The target is N-acetyltransferase 9-like protein, from Bilateria; the chain used here may be one domain of it.

Target sequence: MKINKSTKITGKNIILIPYKAHHVLRYHEWMKSEELQFLTASEPLTLAEEYKMQESWCKDEDKCTFIILNKSLFEENSNEIDSMIGDTNLFFNNSENKNHAEMEVMIAETKDRNKGYGWEAIMLMLRYGIEKLNVKIFFVKISMYNEKSINIFTKLGFKEISRSEVFKEITLEKEINNEWLDWIRSQTIEATTDENYENNQS

The binder is a nanobody, a single antibody domain that meets its target mainly through three loops, CDR1, CDR2 and CDR3.

Starting nanobody sequence: QVKLEESGGGLVQAGGSLRLSCAASGRTEFLYLMGWFRQTPGKERELVAAIKVRSGITHYADSVKGRFTISRDNAKSTVYLQMNSLKPEDTAVYYCAARENRYFGTYWGPGTQVTVSS

Modelled complex:
């Protein structure tokens, strides 16, 4: 998506940056994990195919992707690749309703799981989706077996609207309102945005 | 940006056969799953058959096992549903569906009517 191609969002513990070609090798290493393939509805790609997918996602106006960095590591060494811990996405797959977005979050690095980074990434992406992308309704599709993710989105006020026995997935929904947005803003008050961020390419 | 278009529906007598086709266009190189769903009025879409694009692993609903076969073109842009020994209860709108790698959303075709007369 062009709108976020130079966007850096700095939170309390994490940083969101655009997904670029120099991230692909690290992303590809994550996706060798059968666990992550299952959690992200994926089959393995070759490295060449991974580069092609990144280029496709970057150009697609129906996909907004951020890489998640560990803020402490990045502030210490300024190395995007070494600081990468996951990604978060908004997908706009309903051509009739451009205000409806499906959200996805992945904390790929095992050492960085269960530290609130997933929660913070979700909060930052929700705020970005509402304020920058005019999202009015969020959806998440979650494996029926992913109790942690289900609990997180339930605590965020999402409610189950359907199940797929074929995919072993549930769909949770949240329609925004002013009180909920105010709460999200209060939880992300320390967040800062740089719209002129240039990724290190070397 | 995946577009799906079904064809091959129609009217057939019980015990007969039909072959449905689904052509995928657009950004199809990252599809990981394609399949067929069906819907009767007042009911939710139900799975009929699915195929994993890269591995070729198939899945079938119990109601169609042994009668229906899903297959894929070597060019990876088209899937087929061979429907044999058709029954009146197979009457439905049949929808092609596809999923991309790393994306939980589903692309849907517009559907094709299959009517099985007794």
């Amino acid at each position: 998506m062009k709108i976020n191609k130079s966007t850096k969002i700095t939170g309390k513990n994490i940083i969101l940056i655009p997904y670029k070609a120099h991230h692909v090798l690290r992303y590809h290493e994550w996706m060798k994990s059968e666990e992550l393939q299952f959690l992200t509805a994926s089959e393995p790609l070759t490295l060449a195919e991974e580069y092609k997918m990144q280029e496709s996602w970057c150009k697609d106006e129906d996909k907004c992707t951020f890489i998640i960095l560990n803020k402490s590591l990045f502030e210490e060494n300024s190395n995007e690749i070494d600081s990468m811990i996951g990604d978060t996405n908004l997908f706009f797959n309903n051509s009739e309703n451009k205000n409806h977005a499906e959200m996805e979050v992945m904390i790929a690095e095992t050492k960085d799981r269960n530290k609130g980074y997933g929660w913070e990434a979700i909060m930052l992406m929700l705020r970005y989706g509402i304020e920058k992308l005019n999202v009015k309704i969020f959806f998440v599709k979650i494996s029926m077996y992913n109790e942690k993710s289900i609990n997180i989105f339930t605590k965020l006020g999402f409610k189950e609207i359907s199940r797929s026995e074929v995919f072993k997935e549930i769909t949770l929904e949240k329609e925004i309102n002013n009180e909920w947005l105010d709460w999200i803003r209060s939880q992300t008050i320390e967040a800062t945005t740089d719209e002129n961020y240039e990724n290190n390419q070397s | 940006q995946v577009k799906l278009e079904e064809s091959g529906g129609g009217l057939v007598q019980a015990g007969g056969s039909l072959r449905l086709s689904c052509a995928a266009s657009g950004r199809t190189e990252f599809l990981y799953l394609m399949g067929w769903f069906r819907q009767t009025p007042g009911k939710e879409r139900e799975l009929v058959a699915a195929i994993k694009v890269r591995s070729g692993i198939t899945h079938y609903a119990d109601s169609v096992k042994g009668r229906f076969t899903i297959s894929r073109d070597n060019a990876k842009s088209t899937v087929y549903l061979q429907m044999n020994s058709l029954k009146p209860e197979d009457t439905a709108v049949y929808y092609c569906a596809a999923r991309e790698n790393r994306y939980f959303g589903t692309y849907w075709g517009p559907g094709t009517q299959v009517t099985v007369s007794s």

Residues are numbered sequentially along each chain as shown. Structures and outcomes alike are computed: a structure prediction model's interface score, not a laboratory assay, decided every label.

In the starting model, CDR3 did much of the work. The nanobody's Arg102 reached a helical patch of the target around Met31, Met53 and Trp57, and formed a salt bridge with the target's Glu50. Its neighbour Phe104 lay over the target's Leu39, Thr40 and Ala41, beside Lys141 and Glu169. Arg99 paired with the target's Glu169, and Glu100 with its Lys63. From CDR1, Phe30 sat against the target's helix at Glu49, Lys52 and Met53, while Arg27 formed a salt bridge with Asp60. Arg54 in CDR2 paired with the target's Glu49. Leu33, Phe37 and Leu47 covered the target's loop at Val166 and Phe167.

## Step 1: Arg102 and Phe104

This step put leucine in place of Arg102 and tryptophan in place of Phe104, both in CDR3. Arg102 touched the target's Met31, Ser42, Leu45, Met53 and Trp57, with a hydrogen bond to Ser42 and the salt bridge to Glu50. Phe104 covered Leu39, Thr40 and Ala41 next to Lys141 and Glu169.

The predicted effect was neutral, and the parent sequence stayed as it was. Leu102 gave up the charged contact but still met the target's Tyr27, Thr40, Ser42, Met53 and Trp57. Trp104 kept most of the phenylalanine's surroundings, losing Leu39. Greasy contact may have made up for the lost charge, though the pair cannot be separated.

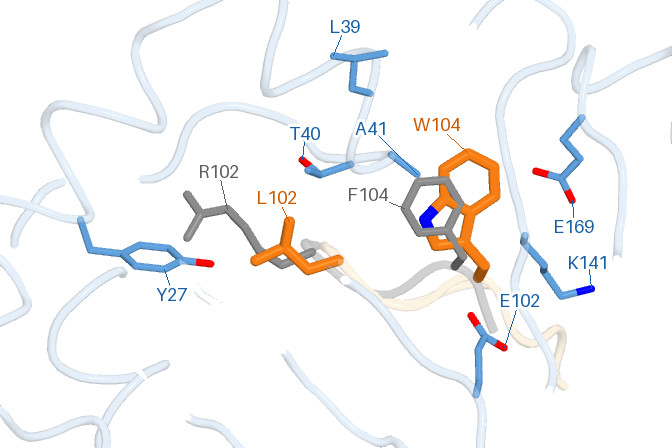
Close-up of leucine in place of Arg102 and tryptophan in place of Phe104, with old side chains in gray, new ones in orange and target residues, including Tyr27, Thr40, Ala41 and Lys141, in blue. The close-ups each come from a single predicted structure, whose polar contacts are dashed; the text goes by what most predictions agree on, which may be fewer bonds.

## Step 2: Tyr103

Here glutamate took the place of Tyr103 in CDR3. The tyrosine rested on the target's Phe91 and Asn93 and hydrogen-bonded to Asn93.

By the score, the substitution was level with the parent sequence, which was retained. Glu103 stayed against Phe91 and gained a salt bridge with the target's Lys63, but lost its contact with Asn93. A new charge pair probably offset the lost polar and aromatic contact.

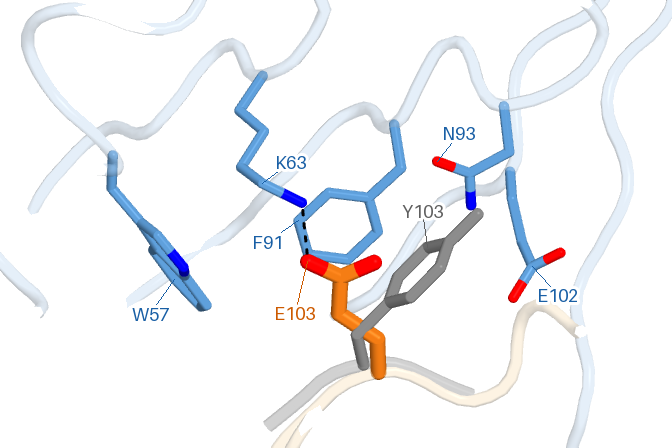
Close-up of glutamate in place of Tyr103, with the target's Lys63, Phe91, Asn93 and Glu102 among the residues drawn.

## Step 3: Tyr103 again

The same parent tyrosine, with its contacts to the target's Phe91 and Asn93, was next exchanged for tryptophan.

The variant ranked about the same as the parent sequence and was not carried forward. Trp103 still lay against Phe91 and Asn93, and exchanged the hydrogen bond to Asn93 for one to the target's Glu102. One large aromatic ring with a polar edge had replaced another, which plausibly explains the small difference.

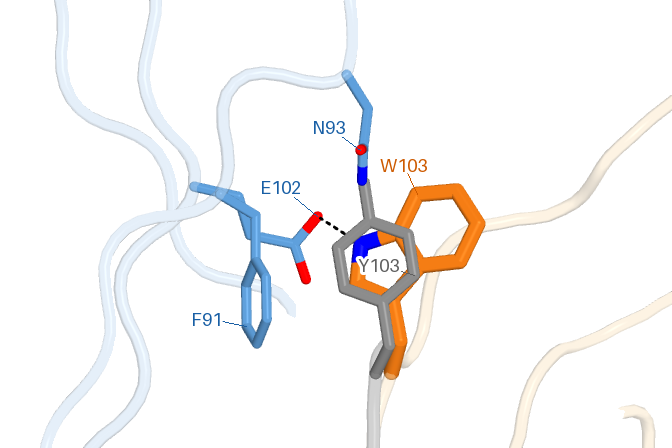
Close-up of tryptophan in place of Tyr103, with the target's Phe91, Asn93 and Glu102.

## Step 4: Phe30 and Arg102

Two loops changed together: methionine replaced Phe30 in CDR1, and glycine replaced Arg102 in CDR3. Phe30 sat on the target's Glu49, Lys52 and Met53. Arg102 filled the area around Met31, Ser42, Leu45, Met53 and Trp57 and paired with Glu50.

This double substitution was a poorer predicted binder, so the parent sequence was kept. Met30 held on only to the target's Met53. Gly102 was left with backbone hydrogen bonds to Ala41 and Ser42. The likely cause is lost side-chain contact, but the step does not show which substitution cost more.

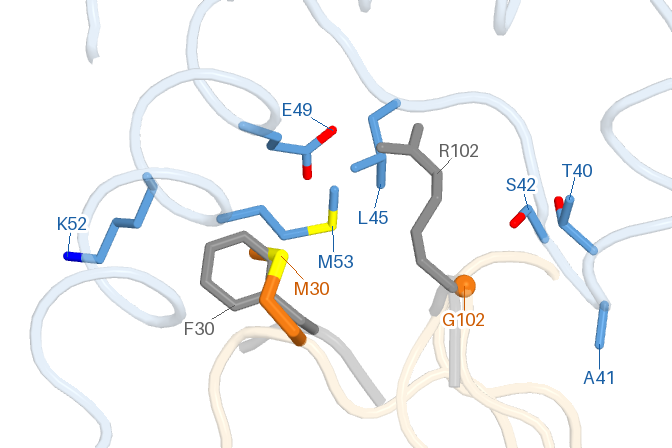
Close-up of methionine in place of Phe30 and glycine in place of Arg102, with the target's Ala41, Ser42, Leu45, Glu49, Lys52 and Met53 among the residues drawn.

## Step 5: Phe104

Arginine went in place of Phe104 in CDR3. The phenylalanine had covered the target's Leu39, Thr40 and Ala41 and touched Lys141 and Glu169.

The predicted effect was positive, and the Arg104 version became the parent sequence. The new side chain formed a salt bridge with the target's Glu169 and hydrogen bonds to the backbone of Phe38 and Leu39, while still lying against Ala41 and Lys141. The gain probably reflects a positive charge meeting an acidic residue that phenylalanine could only touch.

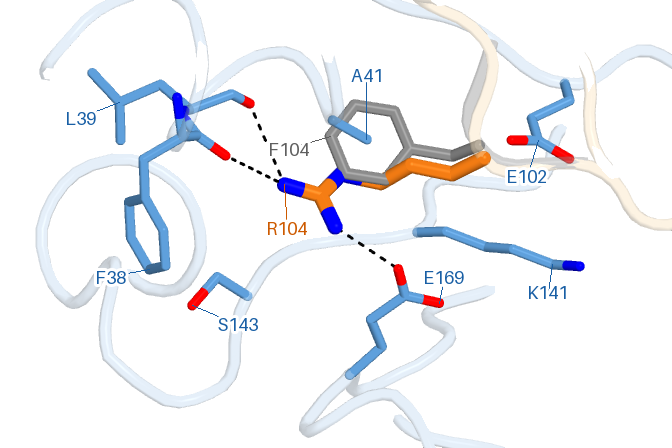
Close-up of arginine in place of Phe104, with the target's Phe38, Leu39, Ala41, Lys141 and Glu169 among the residues drawn.

## Step 6: Gly105

With Arg104 now in the parent sequence, tyrosine replaced its neighbour Gly105. The glycine, having no side chain, only grazed the target's Asn93, Glu102 and Lys141.

This variant ranked higher and became the new parent sequence. Tyr105 settled against the target's Asn93. Nearby, Arg104 gained a backbone hydrogen bond to Lys141, although Phe30 lost its contacts with Leu45 and Glu49. An aromatic side chain with a polar hydroxyl probably suited a spot that had been left nearly empty.

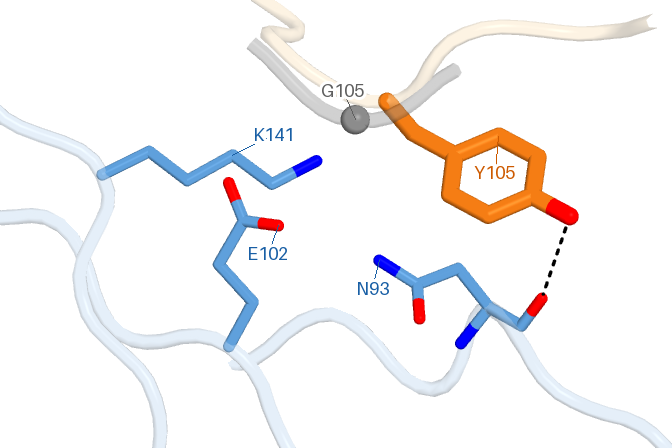
Close-up of tyrosine in place of Gly105, with the target's Asn93, Glu102 and Lys141.

## Step 7: Asn101 and Tyr103

Two CDR3 residues changed together: glutamine replaced Asn101 and glutamate replaced Tyr103. Asn101 rested on the target's Ser42 and hydrogen-bonded to the backbone of Glu43. Tyr103 lay against Lys63 and Phe91.

The double substitution was superior by the score, and both residues were carried forward. Gln101 reproduced the asparagine's contacts. Glu103 formed a salt bridge with the target's Lys63 and a hydrogen bond to Asn93 while staying on Phe91, despite the like charge of Glu102 close by. The Lys63 pairing may have helped, but glutamate alone had been neutral in the starting design, so the credit cannot be assigned.

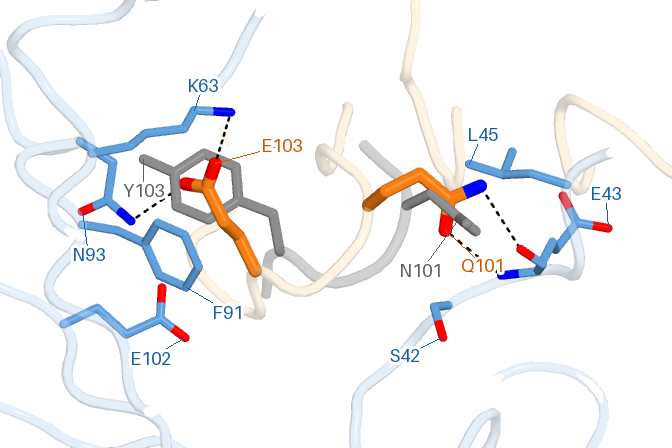
Close-up of glutamine in place of Asn101 and glutamate in place of Tyr103, with the target's Ser42, Glu43, Lys63, Phe91 and Asn93 among the residues drawn.

## Step 8: Ser55

In CDR2, glycine was placed where Ser55 had been. The serine hydrogen-bonded to the target's Glu43 through both its backbone and its side chain.

No clear predicted difference followed, and the parent sequence stood. Gly55 kept the backbone hydrogen bond to Glu43 and lost only the one from the side chain. The surviving bond may be the part that matters, since it needs no side chain.

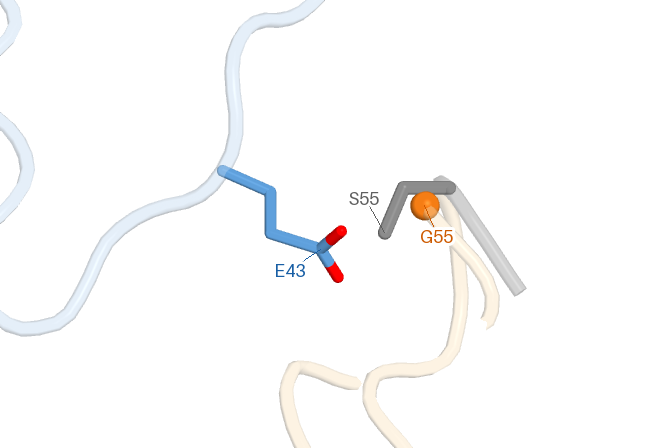
Close-up of glycine in place of Ser55, with the target's Glu43.

## Step 9: Phe30 and Tyr105

Leucine replaced Phe30 in CDR1, and arginine replaced Tyr105 in CDR3. In the parent sequence, Phe30 touched the target's Leu45, Glu49, Lys52 and Met53. Tyr105 lay against Asn93, Asn94 and Phe139, with a backbone hydrogen bond to Glu102.

The pair ranked lower than the parent sequence and was dropped. Leu30 kept only Met53, and Arg105 only Asn93. Both sites had exchanged an aromatic ring for a side chain with fewer neighbours, which is the probable reason, though their shares remain unknown.

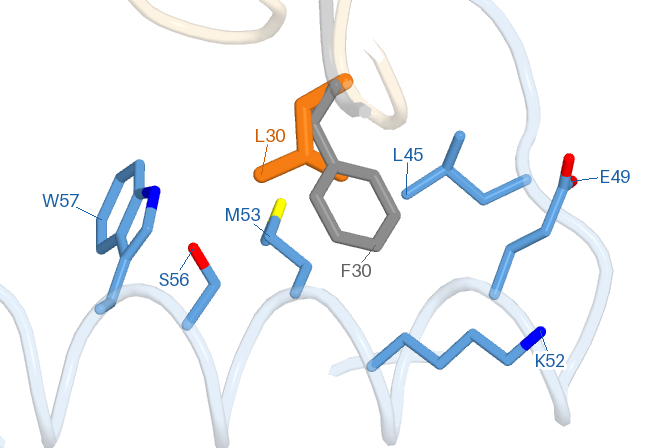
Close-up of leucine in place of Phe30, with the target's Leu45, Glu49, Lys52 and Met53 among the residues drawn.

## Step 10: Tyr32

Leucine was tried in place of Tyr32 in CDR1, where the tyrosine rested on the target's loop at Ala41, Ser42 and Glu43.

The score put the variant on a par with the parent sequence, which was left unchanged. Leu32 touched the same three target residues. The tyrosine had made no hydrogen bond there, so little that was specific to it seems to have been lost.

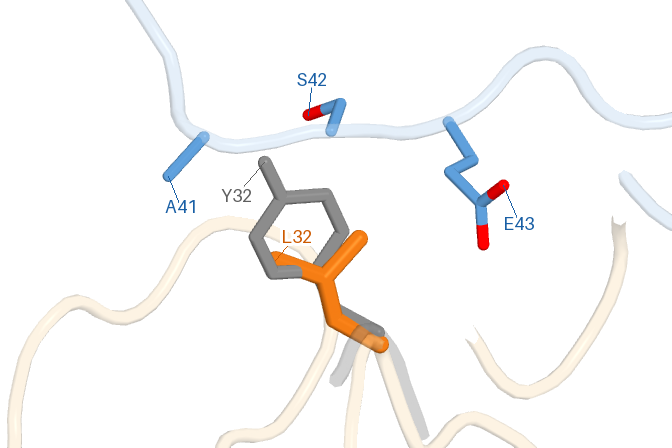
Close-up of leucine in place of Tyr32, with the target's Ala41, Ser42 and Glu43.

## Step 11: Arg104 and Tyr105

Aspartate replaced Arg104, and lysine replaced Tyr105. Arg104 formed a salt bridge with the target's Glu169, hydrogen-bonded to the backbone of Phe38, Leu39 and Lys141, and lay against Ala41. Tyr105 met Asn93, Asn94 and Phe139.

The predicted effect was strongly negative: this was a far poorer predicted binder, and the parent sequence was retained. Asp104 sat near the target's Glu102 and Glu169, touching only Lys141. Lys105 kept only Asn93. Repulsion between like charges at residue 104 is a likely contributor, but the lysine changed too, so the loss cannot be divided.

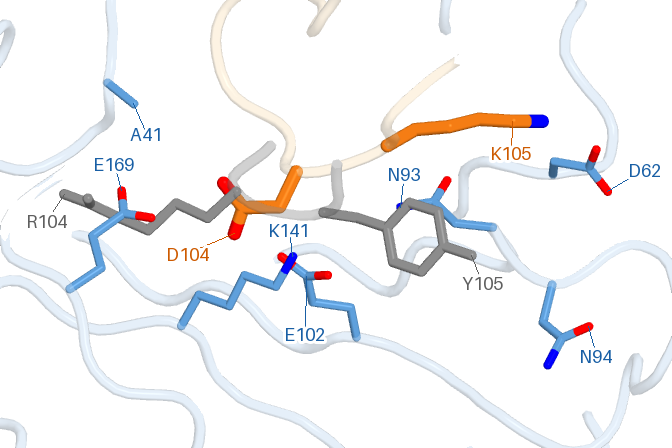
Close-up of aspartate in place of Arg104 and lysine in place of Tyr105, with the target's Asn93, Asn94, Glu102, Lys141 and Glu169 among the residues drawn.

## Step 12: Glu103

Arginine replaced Glu103, reversing the charge at this CDR3 position. The glutamate formed a salt bridge with the target's Lys63, hydrogen-bonded to Asn93 and lay on Phe91.

The reversal was neutral by the score, and Glu103 stayed in the parent sequence. Arg103 remained on Phe91 and paired with the target's Asp62 instead, while the nanobody's Glu100 lost its own salt bridge with Lys63. Because the target offers both an acid and a base here, either charge could probably find a partner.

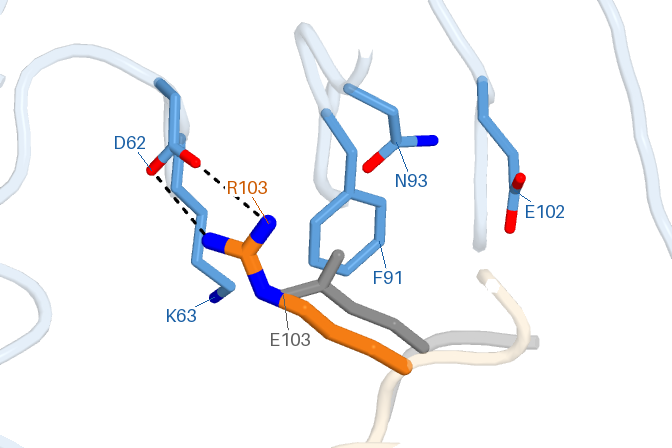
Close-up of arginine in place of Glu103, with the target's Asp62, Lys63, Phe91, Asn93 and Glu102.

## Step 13: Leu33

Isoleucine took the place of Leu33 in CDR1, which touched the target's Phe167.

The two versions scored about equally, so the parent sequence held. Ile33 made no lasting contact with the target in the model. That contact may therefore have contributed little, with other residues still covering Phe167.

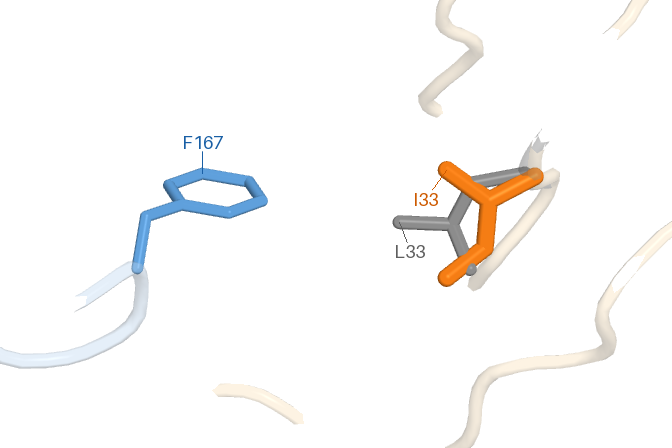
Close-up of isoleucine in place of Leu33, with the target's Phe167.

## Step 14: Lys52 and Arg54

In CDR2, arginine replaced Lys52 and tyrosine replaced Arg54. The nanobody's Lys52 lay by the target's Glu43. Its Arg54 formed a salt bridge with Glu49, hydrogen-bonded to the backbone of Pro44, and touched Glu43 and Leu45.

The predicted effect was negligible, and neither residue was carried forward. Arg52 kept the contact with Glu43. Tyr54 lost the salt bridge and the bond to Pro44, yet still lay against Glu43, Leu45 and Glu49. Aromatic contact may have made up for the missing charge.

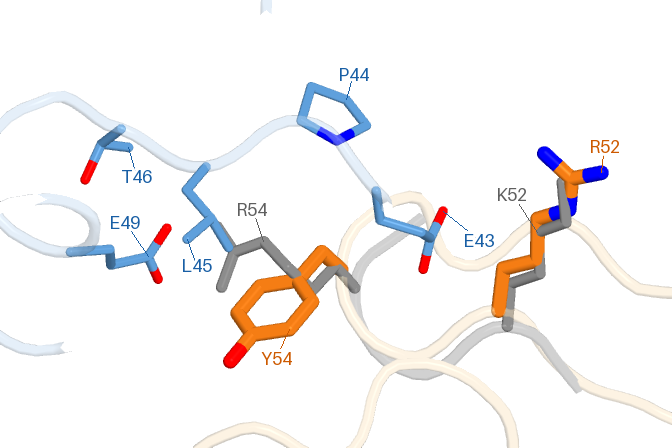
Close-up of arginine in place of Lys52 and tyrosine in place of Arg54, with the target's Glu43, Pro44, Leu45 and Glu49 among the residues drawn.

## Step 15: Arg99

Tyrosine replaced Arg99 in CDR3. The arginine touched the target's Phe167 and formed a salt bridge with Glu169.

The variant was inferior by the score, and the parent sequence kept its arginine. Tyr99 still met Phe167, added Ala41, and hydrogen-bonded to Glu169. As the contact area had not obviously shrunk, the lost positive charge opposite Glu169 is the likeliest reason.

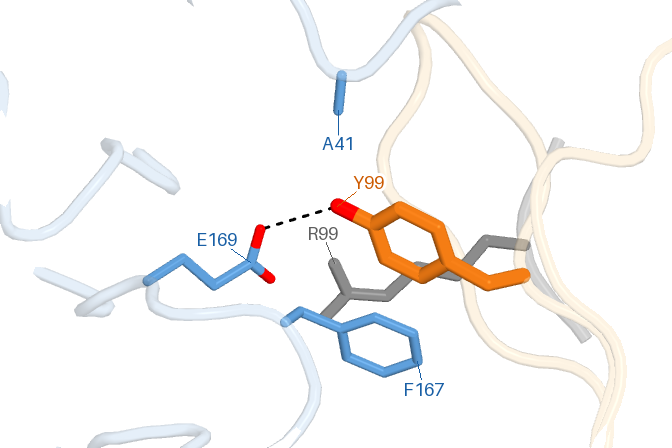
Close-up of tyrosine in place of Arg99, with the target's Ala41, Phe167 and Glu169.

## Step 16: Phe30 and Arg102

Proline replaced Phe30, and leucine replaced Arg102. Phe30 touched the target's Leu45, Glu49, Lys52 and Met53. Arg102 hydrogen-bonded to Tyr27, lay against Thr40, Ser42 and Trp57, and shared a backbone hydrogen bond with Ala41.

Together they made a poorer predicted binder, and the parent sequence remained in place. Pro30 kept Leu45 and Met53; Leu102 kept Ser42, Trp57 and the backbone bond, but lost Tyr27 and Thr40. The nanobody's Arg27 also lost its salt bridges with the target's Asp60 and Asp62. Less aromatic and polar contact fits the result, without showing which substitution was responsible.

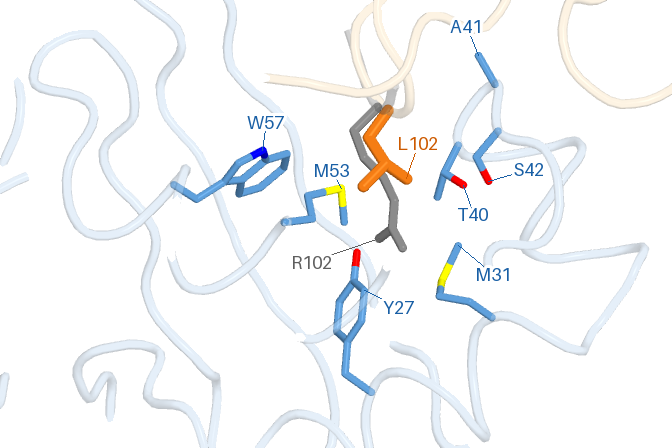
Close-up of leucine in place of Arg102, with the target's Tyr27, Thr40, Ala41, Ser42 and Trp57 among the residues drawn.

## The best design

The best design was the parent sequence set at step 7, carrying Gln101, Glu103, Arg104 and Tyr105. It ranked far better than the starting design, and its interface was predicted with confidence. Whether it binds in reality is unknown.

Final nanobody sequence: QVKLEESGGGLVQAGGSLRLSCAASGRTEFLYLMGWFRQTPGKERELVAAIKVRSGITHYADSVKGRFTISRDNAKSTVYLQMNSLKPEDTAVYYCAAREQRERYTYWGPGTQVTVSS

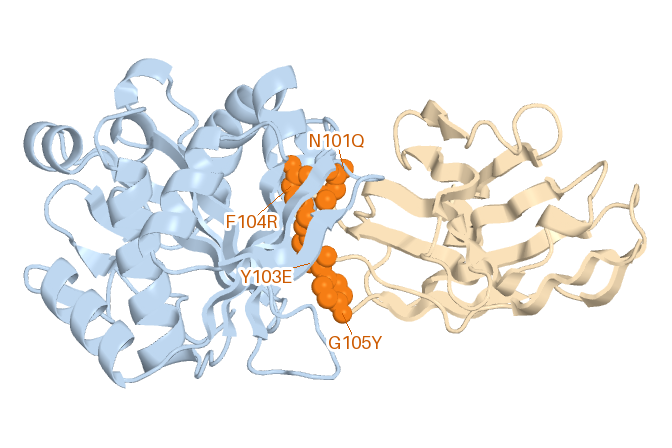
The whole final complex, with the target in pale blue, the nanobody in pale orange, and the side chains that differ from the start as orange spheres.

## What this target wants from a binder

The predictions favored positive charge facing the target's Glu169. Arginine at nanobody position 104 was better than phenylalanine, and arginine at 99 was better than tyrosine. An acid at 104 is best avoided, since aspartate there, changed together with residue 105, came with the largest predicted loss.

Position 105 favored tyrosine over glycine, beside the target's Asn93, Asn94 and Phe139. Arginine and lysine looked unpromising there, although each was tried only alongside another substitution. Position 30 appeared to want phenylalanine against the helix at Glu49, Lys52 and Met53: methionine, leucine and proline all appeared in poorer variants, but always with a partner.

At position 102, arginine is the cautious choice. Glycine and leucine each appeared in a poorer pair, yet leucine was also part of a neutral one. Position 103 was forgiving, because the target's Phe91 lies close to both Lys63 and Asp62; tyrosine, tryptophan, glutamate and arginine all found contacts. Glutamine at 101 was favored only in combination with glutamate at 103.

Positions 32, 33 and 55 tolerated their single substitutions, and 52 and 54 tolerated theirs as a pair, so these offer room for change. Arg27 facing Asp60 and Asp62, and Glu100 facing Lys63, match the target's charges but were never substituted, so their value remains an inference. Overall, the predictions favored matching charge to charge and keeping aromatic side chains where they already fit.